# Minibinder variants against a DUF3037 domain-containing protein

Target, a DUF3037 domain-containing protein from Actinomycetes: MSGRTQGAGAQGAGTPQRGGDKPQRHVFEYALVRVVPRVERGEMFNAGVMVYCRAKSFAAALTHLDEAKLLTLDPGADVAGVRAALHAVEGLCGGGEGAGQAAGDDPGRRFRWLSAPRSAVVQPGPVHTGLTADPHAELERLLDVLVR

Starting minibinder: PTEADYNKLLASVEKEIAKVSGMTEDELIAFIDSILSKVAQYPSTDDHKEVADILSEEASYIKGLLRNDFGSLSKAEIKYDFDQLLGIMKVMFQ

Modelled complex:
Amino acid sequence: MSGRTQGAGAQGAGTPQRGGDKPQRHVFEYALVRVVPRVERGEMFNAGVMVYCRAKSFAAALTHLDEAKLLTLDPGADVAGVRAALHAVEGLCGGGEGAGQAAGDDPGRRFRWLSAPRSAVVQPGPVHTGLTADPHAELERLLDVLVR
Amino acid sequence: PTEADYNKLLASVEKEIAKVSGMTEDELIAFIDSILSKVAQYPSTDDHKEVADILSEEASYIKGLLRNDFGSLSKAEIKYDFDQLLGIMKVMFQ
């Protein structure tokens, strides 16, 4: 929660916040993670979401691979390779498994690196801006709405 | 002020953002202040005012970066920061 003076008193007395009883929102950025099985054809589907919120020091990605879509677009696709690439995006974005030492402490750097345009089987979509009170919940919501 | 007028403002700001790579530090700060001044007449609901406050906070952060670190910011980094301001502006009437 940004911009906070946390009220003291009974938990039901409310926490001091700007302008009322709503949780404070923060700017966040997101990008889709797309699978382009044959880059030369440009056909694609959504397979993940990455979120960054500077105020919360938050960067994370969630992915979901629909293998039927992948094989429909490319019957010869390397499904295991695509899964591994999506797993690597999750690890790099979140700063955990797969991120290495250089990426661990700077969520903005991890997000900017992963969201940089590139021509690859697993590639980012455009960066979008929004507002959220809870970037973790927003990541899950965006995955459900835009990917699943 | 109307949502249609605001959409014209968004288009104007987007066009000017394409030019930020050629601006000086003082011009970039003046552009941010111009954005804030022009947006100020549009908030009418609490949700609109929340967006205006968030825009002002991010604008202040970016002005701080410009004042303290302009020589070490790339043109791409500057454009990214202004694109973020535009993104916040777009939330106003969503």

All structures and binding outcomes here were predicted by computer, not measured.

## Step 1: E50Q/G87T

Binder E50, in helix 3, formed a salt bridge with target R25, while G87, in helix 4, grazed target T129. The E50Q/G87T variant was predicted to be far less able to bind. It had no reliable pose, and the lost charge could not be separated from the added bulk. The starting design remained the baseline.

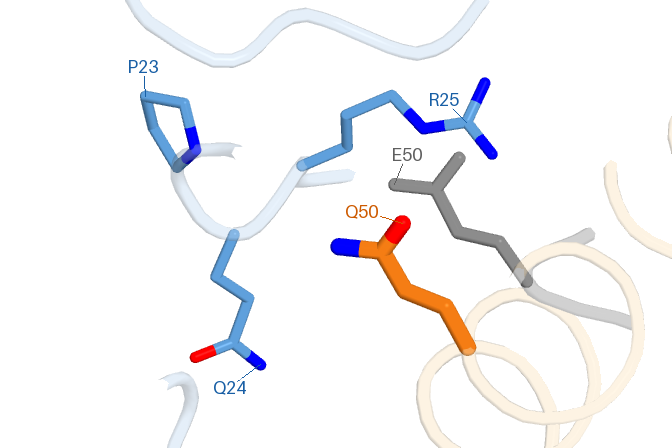
E50Q, with the old side chain in gray, the new one in orange, and target P23, Q24 and R25 in blue. These views use one predicted model apiece and draw its polar contacts as dashes; only those that persist from model to model count as bonds in the text.

## Step 2: Y61L

Binder Y61, in helix 3, rested against target R54. Computed affinity following Y61L turned out lower. Leucine still touched R54, but the pose shifted and binder Y80 met target V127. A shorter, wholly nonpolar side chain may have suited the arginine less well.

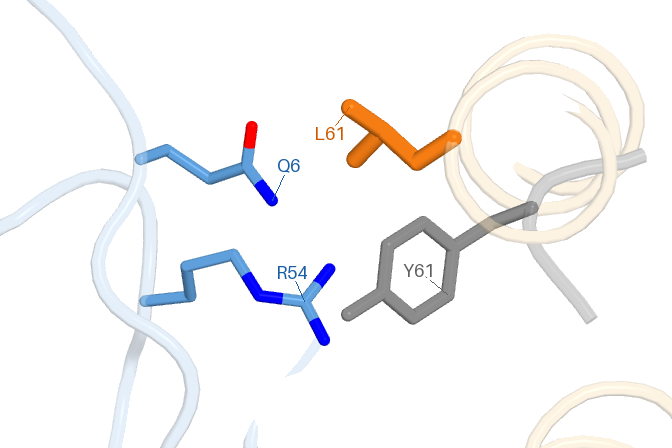
Y61L with target Q6 and R54.

## Step 3: E58F

Binder E58, in helix 3, made a salt bridge with target R54. E58F severely impaired predicted binding. No dependable pose emerged, plausibly because phenylalanine could not replace the charge pairing.

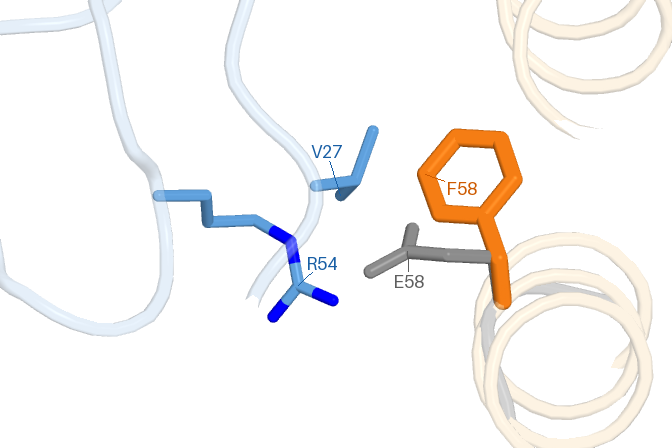
E58F laid onto the earlier pose, with target V27 and R54.

## Step 4: G87S

Binder G87, lacking a side chain, only brushed target T129. Set against the baseline, G87S was a weaker binder in the prediction. Serine pressed against T129 and the binder shifted, suggesting little room for even a small side chain.

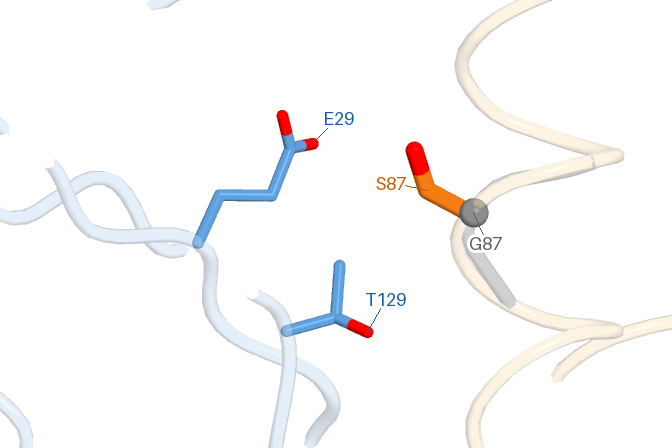
G87S with target E29 and T129, the old binder laid onto the new pose.

## Step 5: Y80W/G87T

Binder Y80, in helix 4, hydrogen-bonded to target E29 and packed against it and R112; binder G87 skimmed target T129. Y80W/G87T was expected to show weaker binding than the baseline. The binder docked differently, with W80 on target S2 and R109, and T87 on target E29. Either larger residue could have displaced it.

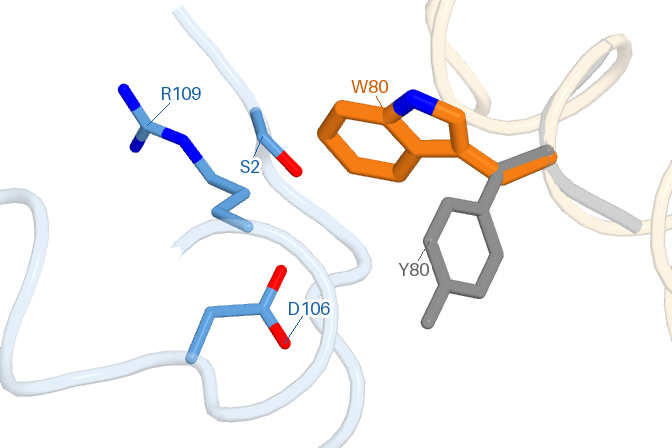
Y80W with target S2, D106 and R109, the old binder laid onto the new pose.

## Step 6: Y80Q/D81Y

Binder Y80 touched target E29 and R112, and its neighbor D81 formed a salt bridge with that arginine. Y80Q/D81Y was predicted to leave the design better able to bind, and it became the baseline. In a shifted pose, both new residues lay against R112. Packing a ring on the arginine may have made up for the salt bridge, though neither mutation was tested alone.

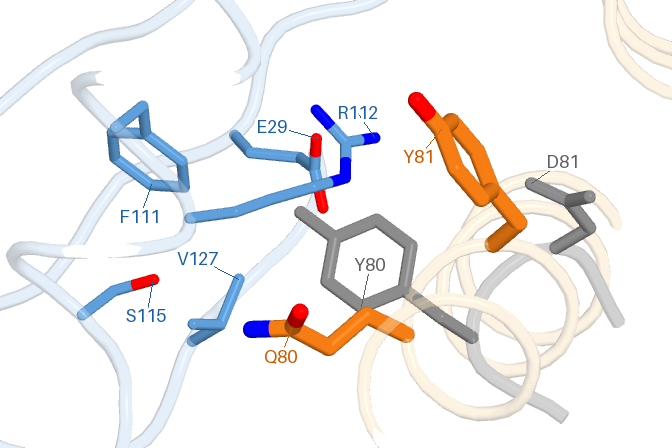
Y80Q/D81Y with target E29, F111, R112, S115 and V127.

## Step 7: G87V

Binder G87 still made only glancing contact with target T129. Modelled affinity after G87V came out much lower. Valine packed against T129 and the pose moved, probably because its branched side chain crowded a close approach.

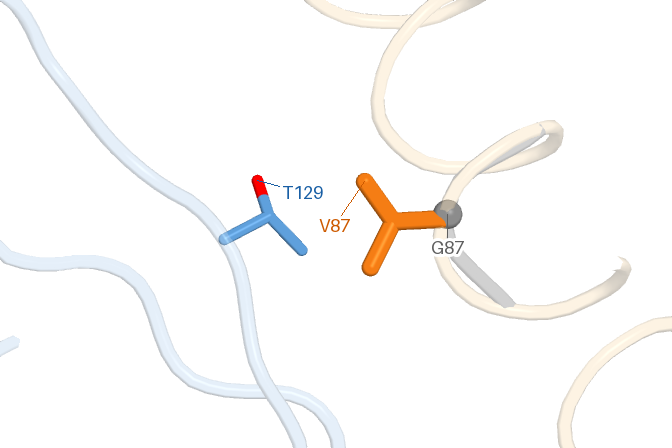
G87V with target T129, the old binder laid onto the new pose.

## Step 8: Q84W

Binder Q84, in helix 4, lay against target E29. Q84W had no clear effect on predicted binding and was not kept. Tryptophan reached target E29, Y52, R54 and R112. Binder E58 gained packing on target R54, but binder I54 lost target L131, so gains and losses may have cancelled.

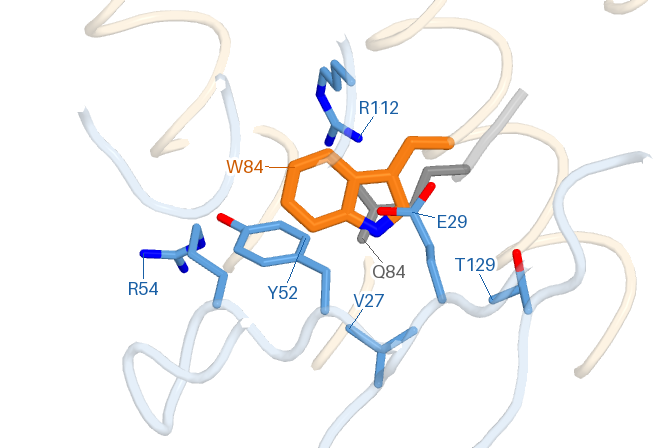
Q84W with target V27, E29, Y52, R54, R112 and T129.

## Step 9: G87I

Binder G87 sat just within reach of target T129. Compared with the baseline, G87I was modelled as a far weaker binder. Isoleucine contacted T129, while binder I54 lost its packing on target V27, and binder Q80 and Y81 lost theirs on target R112. The bulk apparently wedged the surfaces apart.

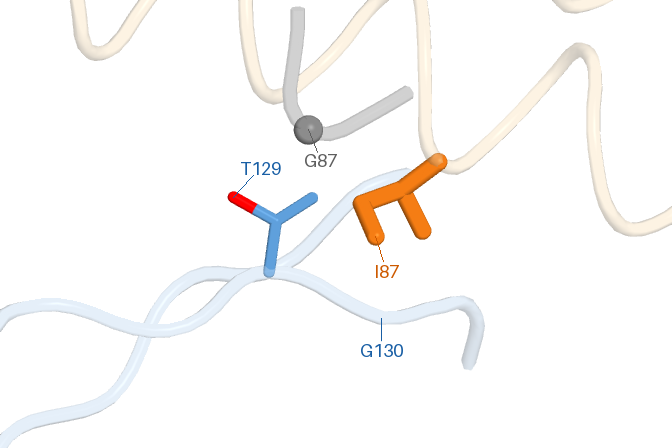
G87I with target T129 and G130.

## Step 10: Y61L/I88F

Binder Y61 leaned on target R54, and I88, in helix 4, on target V27. Y61L/I88F was expected to bind far more weakly than the baseline. No convincing pose was found. Y61L alone had been unfavorable on the earlier baseline, so the share due to I88F stayed uncertain.

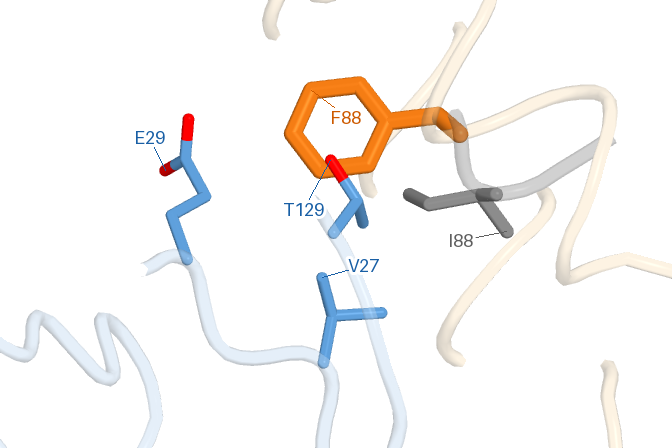
I88F with target V27, E29 and T129.

## Step 11: I54F/Y81D

Binder I54, in helix 3, touched target V27 and L131, while binder Y81 covered target R112. I54F/Y81D was predicted to leave the design much less able to bind. The pose shifted, F54 met target V27, E29 and R54, and D81 regained its salt bridge with R112.

Target R25 switched its salt bridge from binder E50 to D47, target R54 traded binder Y61 for a salt bridge with E57, and binder E58 left target V27. The larger ring may have displaced helix 3, but losing Y81 could also have mattered.

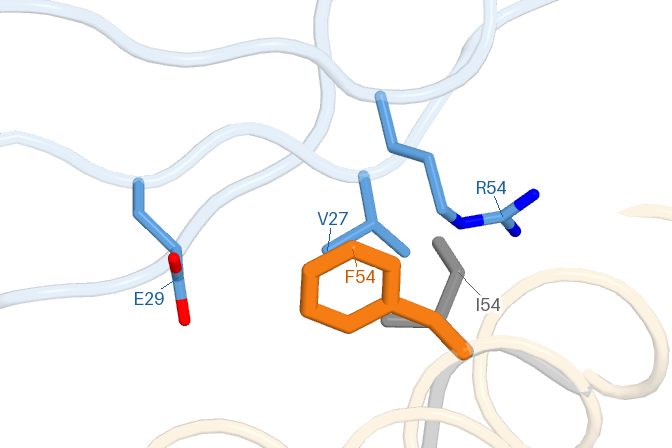
I54F with target V27, E29 and R54, the old binder laid onto the new pose.

## Step 12: V91L

Binder V91, in helix 4, packed against target L131. Predicted affinity following V91L turned out higher, and the mutation joined Y80Q/D81Y in the baseline. Leucine touched both G130 and L131 of the target, its extra length probably fitting this strand better. Binder Q84 also gained a hydrogen bond to target R112, while binder I54 lost L131.

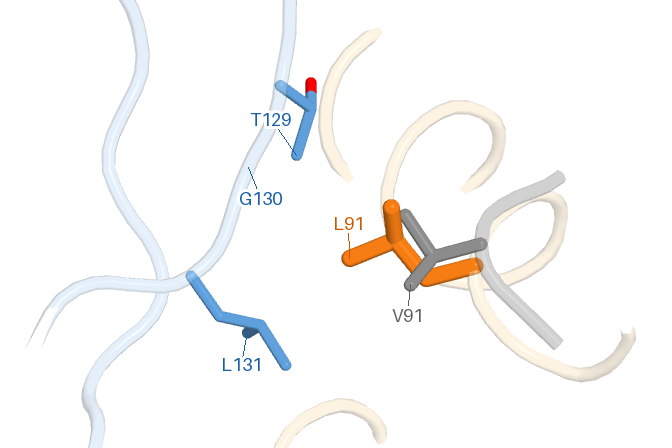
V91L with target T129, G130 and L131.

## Step 13: L91G

Binder L91 covered target G130 and L131. Introducing L91G greatly impaired computed binding. Glycine held no lasting contact, the pose shifted, and binder Q80 lost a hydrogen bond to the backbone of target R112. Leucine had likely helped anchor helix 4.

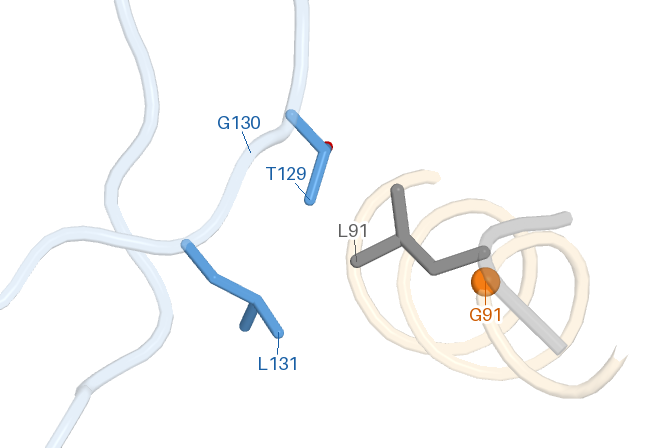
L91G with target T129, G130 and L131.

## Step 14: D53L

Binder D53, in helix 3, had no consistent partner on the target. Set against the baseline, D53L was predicted to be a roughly equivalent binder and was not kept. Leucine found no partner either, suggesting that the position contributed little.

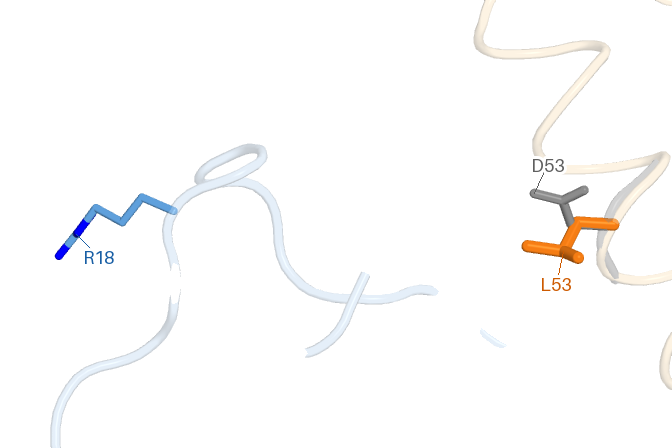
D53L with target R18.

## Step 15: Y61F

Binder Y61 packed against target R54, and Y61F removed only its hydroxyl. The variant was expected to show far weaker binding than the baseline. It adopted a different pose, with F61 on target R112. Together with Y61L, this pointed to a role for the hydroxyl, although no hydrogen bond was identified to explain it.

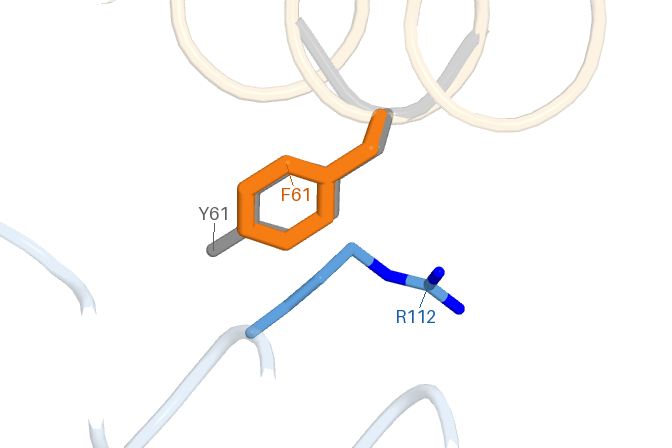
Y61F with target R112, the old binder laid onto the new pose.

## Step 16: L91R

Binder L91 offered a nonpolar surface to target G130 and L131. L91R was predicted to make the design far less able to bind. Arginine kept only L131, which binder I54 also regained, and binder Q80 and Q84 lost their hydrogen bonds to target R112. A long, charged side chain probably suited this nonpolar spot poorly.

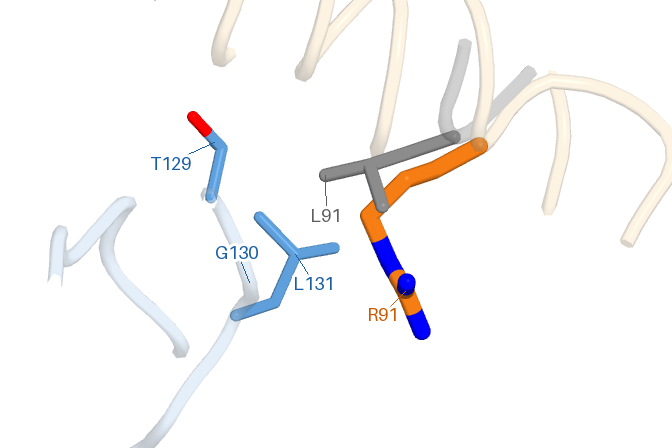
L91R with target T129, G130 and L131.

## Step 17: Q84F

Binder Q84 touched target E29 and hydrogen-bonded to target R112. Computed affinity after Q84F was higher, and the mutation was kept. Phenylalanine gave up the hydrogen bond but spread across target V27, E29 and T129. It may have fitted these strands better than the larger tryptophan, although that was tested on an earlier baseline.

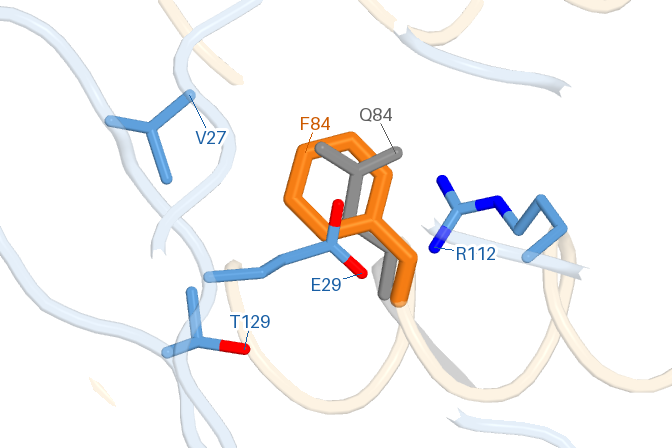
Q84F with target V27, E29, R112 and T129.

## Y80Q/D81Y/Q84F/V91L

The best design of the series carried these mutations and was predicted to bind far better than the start, with a confidently modelled interface.

Final sequence: PTEADYNKLLASVEKEIAKVSGMTEDELIAFIDSILSKVAQYPSTDDHKEVADILSEEASYIKGLLRNDFGSLSKAEIKQYFDFLLGIMKLMFQ

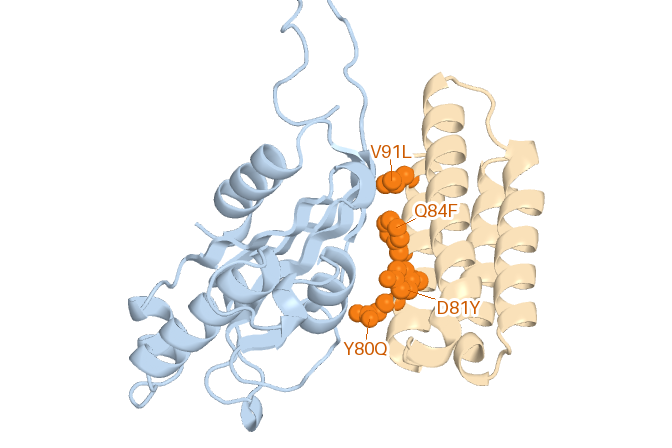
The whole final complex, with the target in pale blue, the binder in pale orange, and side chains that differ from the start as orange spheres.

## What the predictions favored

The predictions favored a nonpolar center over the target's strands: binder I54 and I88 on target V27, binder F84 across target V27, E29 and T129, and binder L91 along target T129, G130 and L131. Leucine was the best residue tried at 91, ahead of valine and well ahead of glycine or arginine.

Around this center, the target's arginines took acidic or aromatic partners. Binder E50, E58 and E77 formed salt bridges with target R25, R54 and R109, respectively, while binder Y61 and Y81 packed against target R54 and R112. The polar binder residue Q80 hydrogen-bonded to target S115 and the R112 backbone.

The predictions disfavored every replacement tried for binder G87 or Y61, as well as phenylalanine in place of E58. E50Q, I54F, Y80W and I88F appeared only in unfavorable pairs, so the case against each was less certain. Added contacts alone were no guarantee: a larger side chain seemed to help only where the target had room for it.